Biochemist: The target is the laminin G-like domain of zebrafish protein kinase C-binding protein NELL2a: AFMFQGSSRSVRVPDAAAGHMLQKLRGKTEFSIALTLKQDKLNSGVILSIHHGEHRLLELESSGQKSEVRLHFRTGLQQTHTEIFPFTLADEQWHRVSVSISAAHLTLYVDCNRIYERVVPVPLMEIPEDSSFWVGQRNSAHGLFKGIMQDLQILVMPQGFITQCPDLNRTC

The starting design is a 65-residue minibinder: DTIRTARLSTEPIPGGYRRFALEIFDNGKLKLRSEIIVPESDYSEDDARDFAKNMNADDSYDYYQ

The predicted pose of the binder on its target:
Amino acid sequence: AFMFQGSSRSVRVPDAAAGHMLQKLRGKTEFSIALTLKQDKLNSGVILSIHHGEHRLLELESSGQKSEVRLHFRTGLQQTHTEIFPFTLADEQWHRVSVSISAAHLTLYVDCNRIYERVVPVPLMEIPEDSSFWVGQRNSAHGLFKGIMQDLQILVMPQGFITQCPDLNRTC
Amino acid sequence: DTIRTARLSTEPIPGGYRRFALEIFDNGKLKLRSEIIVPESDYSEDDARDFAKNMNADDSYDYYQ
């Protein structure tokens, strides 16, 4: 398990490693983001953020202050979409969270339950080579996730894998 | 100073899929493990050469707070 506390805990994936990982998302219209987390009460933080300059290409965040899970994604050259899911993750309890995207179909799972299903604009997964990949933070100063994240996965595979609940890893 | 390094690895997994794992270490301590899982058909010889070239590529990366 990994603890995210304070600004000194930010994780920017080194650019070479980020480039290799992110190339697997380019052009994809079906993928899922999945993780296990325990978020500090009332924390508003970013789980992961992919951006190019100031433009968010794909970002998942959980606001304890607003009791919302938000998925941001690009839909055009200068167009982004934000889907807002009213739900409280920041409650100091372990949760298995999955967000699945299948073209225009977007589904939020929490603890193996399908919480929300939405029809959204199709994500444009155009990721320039010099894009940045952050975990637990939006950038050097914003969106600090406070808590523990575990088993962060991006799944470019059929949705069926993400509906299974793996055992929670309790070691930290 | 905190010396942050990245380690990339890849392995096949059951069902015709392949895992790419990213591990970030601060002064030798694991701080983050994440992964991307794709169909094995998305893994080419060009990907293998690029991946091997980039494994452990950023061991000189400093990350200050």

What is the site like?

Structural biologist: On the target, it spans a loop including V11 and P14, a helix bearing A16, A17, H20 and K24, and a strand through L152, Q153 and I154. All structures and shifts in binding here are computed predictions, not measurements.

Biochemist: The first candidate is Y63R, in a binder loop. What does the tyrosine touch?

Structural biologist: The starting design, our baseline, cannot be placed reliably on the target, so none of its residues has assignable contacts. Y63R is predicted to be tolerated, without a gain. The arginine finds no lasting partner, and the change is not kept.

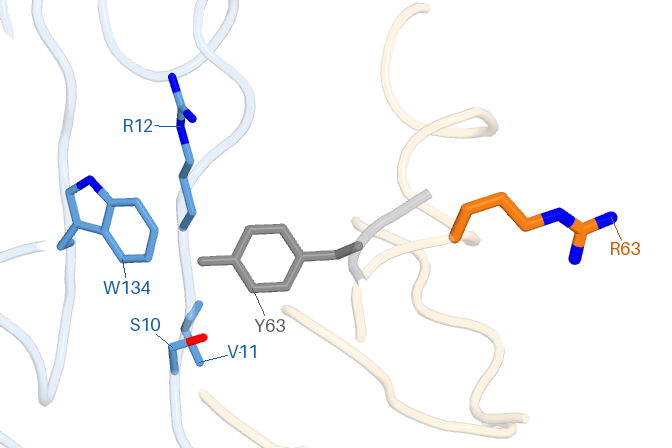
Y63R, with the old side chain gray, the new one orange, and target S10, V11, R12 and W134 blue. Here and below, any dashes link polar atoms that lie close in one sampled model; some don't hold up in repeat predictions, and the text doesn't count them.

Biochemist: What about E35Q, which removes a charge from the binder's third strand?

Structural biologist: Predicted affinity is about the same. The binder's placement remains uncertain, so there is no interface to interpret.

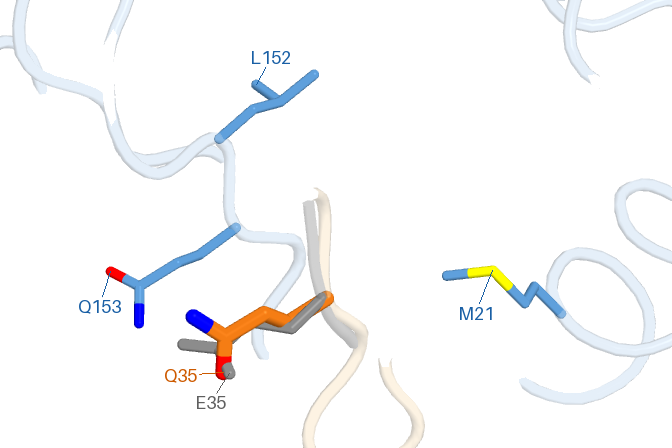
E35Q with target M21, L152 and Q153.

Biochemist: And I24M, a more flexible hydrophobic side chain in the second strand?

Structural biologist: It is predicted to be tolerated. The methionine rests against target P14, but that contact apparently adds too little to displace the baseline.

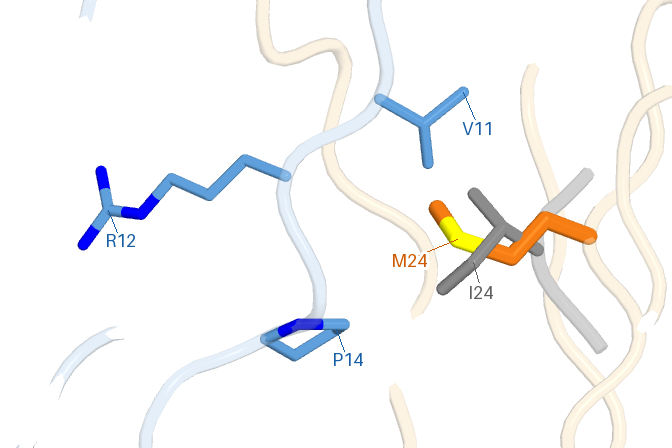
I24M with target V11, R12 and P14.

Biochemist: K31V replaces a long, charged side chain in the third strand with a short, branched one. What follows?

Structural biologist: Predicted binding is essentially unchanged. Valine generally suits strands, but here it only grazes target M3.

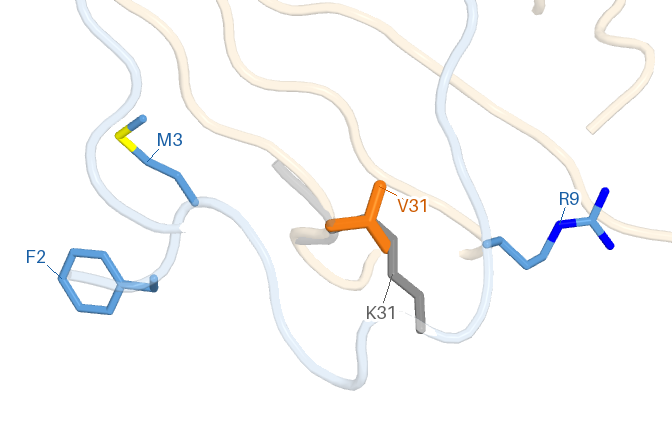
K31V alongside target F2, M3 and R9.

Biochemist: What does Q65W do at the binder's C-terminus?

Structural biologist: It leaves predicted affinity about where it was. The tryptophan lies against target P14, though a contact from a loose chain end may do little to anchor the binder.

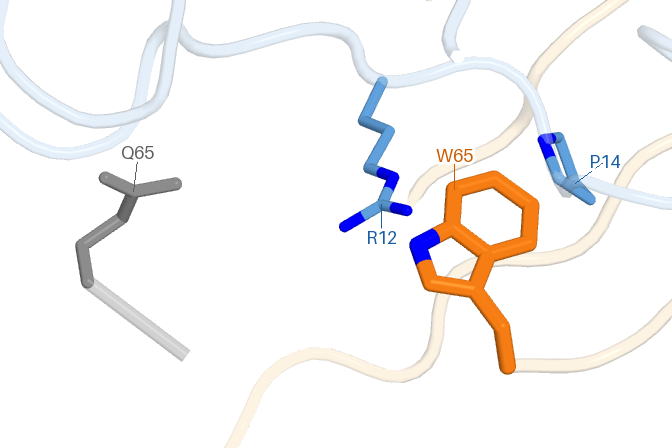
Q65W with target R12 and P14, the old binder overlaid on the new pose.

Biochemist: How does I37E, in the third strand, compare?

Structural biologist: This candidate is predicted to bind more weakly. Neither version has a dependable placement, so contacts cannot explain it. Trading a hydrophobic, strand-favoring residue for a charge is one plausible cost.

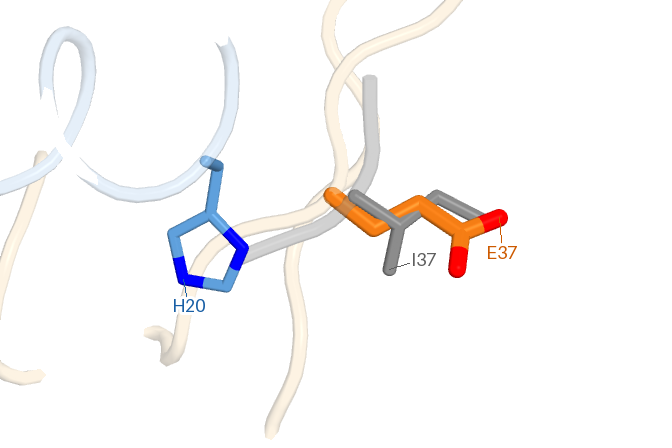
I37E with target H20, the old binder overlaid on the new pose.

Biochemist: Back at binder position 35, what about E35L?

Structural biologist: Like glutamine, leucine is predicted to be tolerated in this background. The binder still has no settled position, and the starting design remains the baseline.

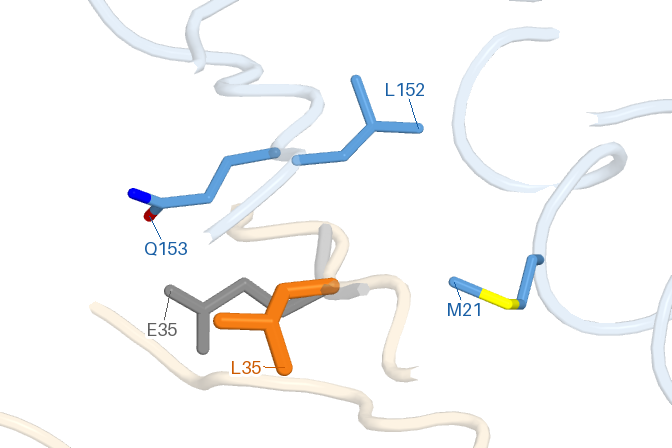
E35L with target M21, L152 and Q153.

Biochemist: D50F puts an aromatic ring on the binder's helix, replacing an aspartate with no assignable contacts. What happens?

Structural biologist: Predicted affinity is far higher. The binder now adopts a well-defined position, with F50 against target A16, A17 and H20. The small alanines probably leave room for the ring to lie on the target helix beside the histidine, a surface where aspartate would be costly to bury. D50F joins the baseline.

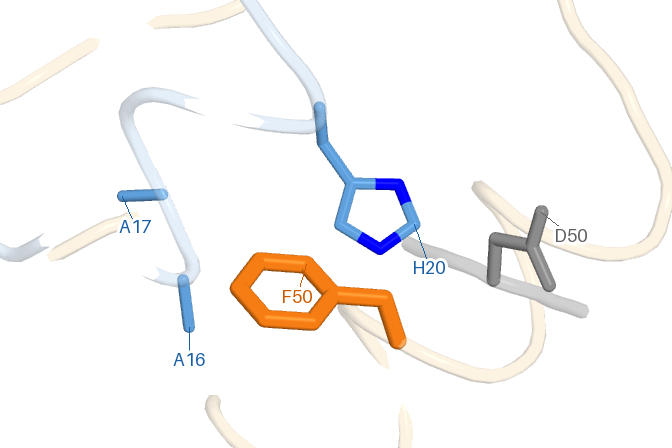
D50F with target A16, A17 and H20.

Biochemist: On that baseline, what does D58Y do?

Structural biologist: Binder D58 sits in a loop and has no persistent contact with the target. The change is predicted to be advantageous and is carried forward. The tyrosine has no persistent contact either, so the interface does not explain the gain; an effect on the loop's shape or charge is possible.

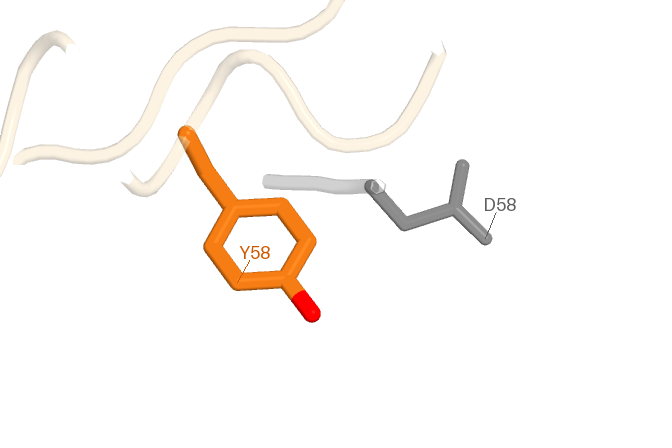
D58Y, the old binder overlaid on the new pose, with no target residue near enough to draw.

Biochemist: In the binder's third strand, L32 touches target F2, V11 and V135. How does L32Y fare?

Structural biologist: Predicted affinity holds about level, so leucine stays. Tyrosine meets the same residues, suggesting that this hydrophobic patch accepts a larger ring without rewarding it.

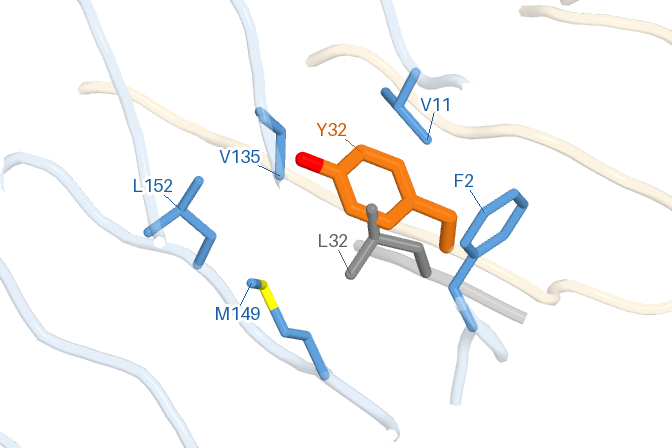
L32Y among target F2, V11, V135, M149 and L152.

Biochemist: Along that strand, I36 sits against target M21, K24, I154 and V156. What about I36Y?

Structural biologist: It is predicted to be tolerated, but is not adopted. The tyrosine touches and hydrogen-bonds to target H20, retaining M21, K24 and I154 but losing V156. Binder F20 and F51 also reach H20, while F50 loses target A17. These gains and losses may cancel.

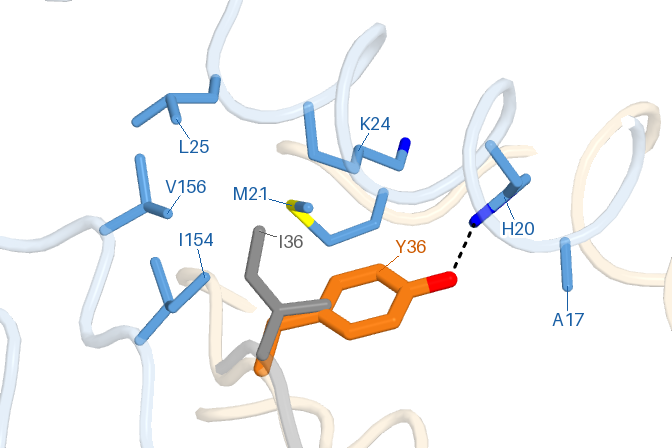
I36Y among target residues including H20, M21, K24, I154 and V156.

Biochemist: L32K puts lysine where the leucine meets target F2, V11 and V135. What is the result?

Structural biologist: Predicted affinity is lower. The lysine touches V135 and hydrogen-bonds to its backbone, but gives up F2 and V11. The binder shifts, and its R4 loses a hydrogen bond to the backbone of target S10. Since leucine and tyrosine both serve, this patch seems to prefer a broad nonpolar surface to a charged tip.

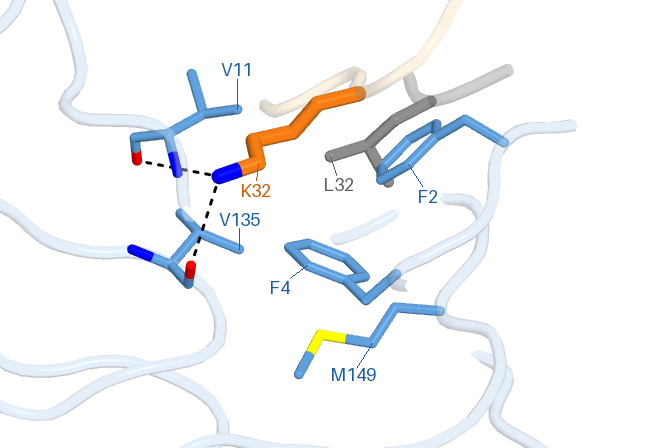
L32K among target F2, F4, V11, V135 and M149.

Biochemist: On the binder's helix, D47 hydrogen-bonds to target H20 and forms a salt bridge with K24. What does D47P do?

Structural biologist: It is predicted to be severely damaging, and the binder can no longer be placed with confidence. Proline cannot make either interaction and, lacking a backbone amide hydrogen, may also disturb the helix. This candidate cannot separate those effects.

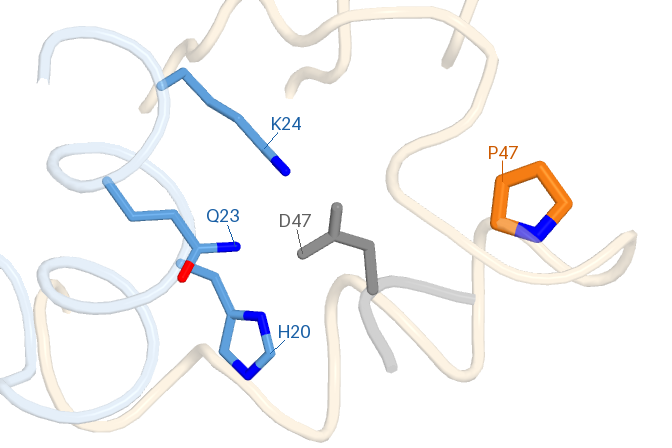
D47P with target H20, Q23 and K24, the variant overlaid on the earlier design's pose.

Biochemist: E35L comes up again, now alongside D50F+D58Y. What is the glutamate doing in this baseline?

Structural biologist: Its backbone pairs with target L152 and I154, and it touches and hydrogen-bonds to Q153. With leucine, the binder is predicted to bind far more weakly. Backbone pairing and contact with Q153 survive, but the hydrogen bond to Q153 goes. A new salt bridge from binder R33 to target D151, and contact between binder Y63 and target R9, do not compensate. The lost bond is the likely cause, and the same change presumably cost nothing earlier because there was no settled interface to disrupt.

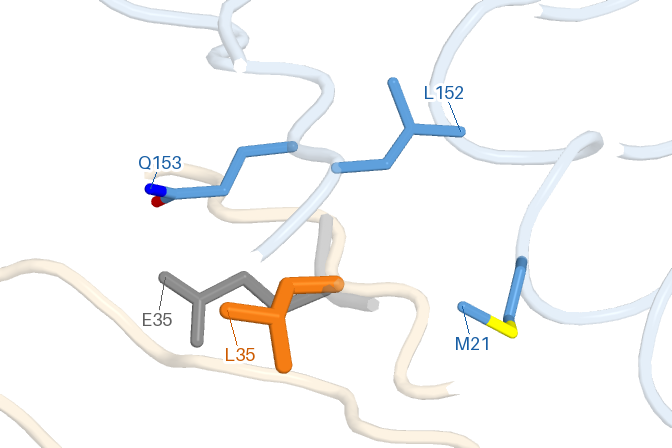
E35L beside target M21, L152 and Q153.

Biochemist: Binder F50 covers target A16, A17 and H20. How does F50I compare?

Structural biologist: The candidate is predicted to bind more weakly. Isoleucine reaches only H20, leaving the alanines behind. Being hydrophobic seems insufficient to match phenylalanine, whose longer, flatter side chain spans the patch.

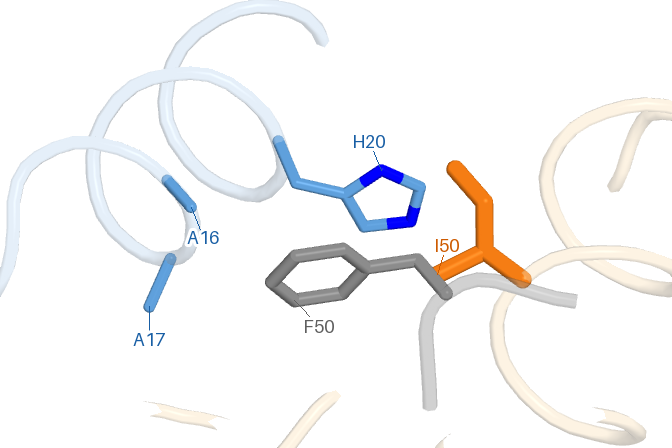
F50I with target A16, A17 and H20.

Biochemist: Y61, in a binder loop, leans on target P14. What happens with Y61P?

Structural biologist: This candidate is predicted to bind far more tightly and becomes the baseline. The proline itself makes no sustained target contact. Elsewhere, binder I24 and K31 gain contact with target F2, and binder R4 moves its hydrogen bond from the backbone of target S10 to that of S8. Proline restricts backbone motion, so it may shape the loop in a way that lets the strands sit better.

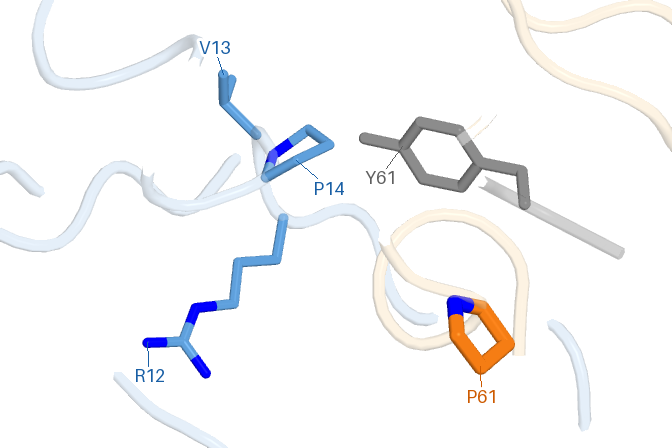
Y61P with target R12, V13 and P14.

Biochemist: In the binder's second strand, I24 now touches target F2 and V11. What about I24T?

Structural biologist: That is predicted to be damaging. Threonine keeps V11 but loses F2, and binder L32 loses V11. Binder R4 regains its bond to target S10, and binder Y58 meets target P14, without making up the difference. Threonine is probably too small and polar for this cluster; the methionine tolerated earlier is hydrophobic, though its background differs.

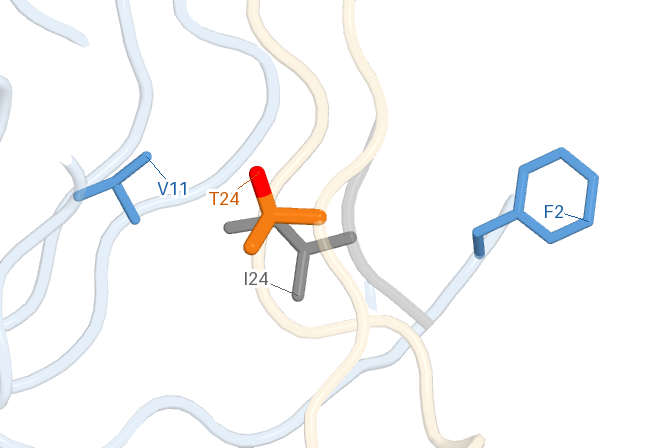
I24T with target F2 and V11.

Biochemist: Which design is best overall?

Structural biologist: The one carrying D50F+D58Y+Y61P, with a confidently modelled interface and far higher predicted affinity than the start: DTIRTARLSTEPIPGGYRRFALEIFDNGKLKLRSEIIVPESDYSEDDARFFAKNMNAYDSPDYYQ

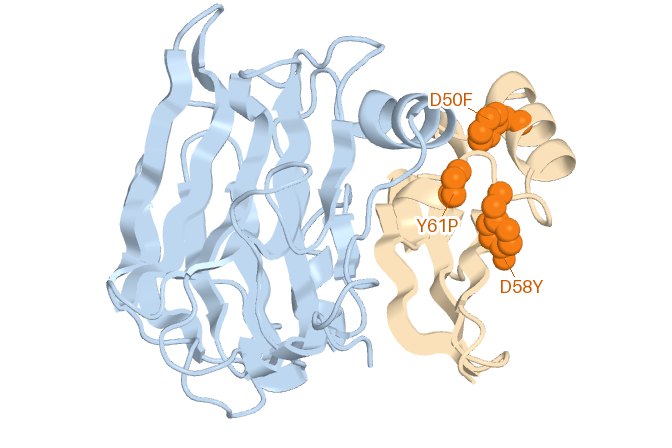
The whole final complex, with the target pale blue, the binder pale orange, and side chains that differ from the start as orange spheres.

Biochemist: So what does this target want from a binder?

Structural biologist: The predictions favor a strand that pairs with the target's own, with binder R33, E35 and I37 making backbone hydrogen bonds along target L152, I154 and V156. Side chains matter there too: glutamate at 35 supplies the bond to target Q153, while I36 and I37 cover nearby hydrophobic residues.

On one flank, target F2 and V11 favor sizeable, uncharged partners, such as isoleucine at binder position 24 and leucine or tyrosine at 32. On the other, the target helix favors phenylalanine at binder position 50, across A16, A17 and H20, and aspartate at 47, facing H20 and K24. In the binder's loop, tyrosine at 58 and proline at 61 appear to help indirectly.

The predictions argue against lysine at 32, glutamate at 37, threonine at 24, proline at 47, trading the ring at 50 for isoleucine, and leucine at 35 once the strands are paired. A change that looks harmless in a poorly placed binder can carry a large predicted cost after the interface forms.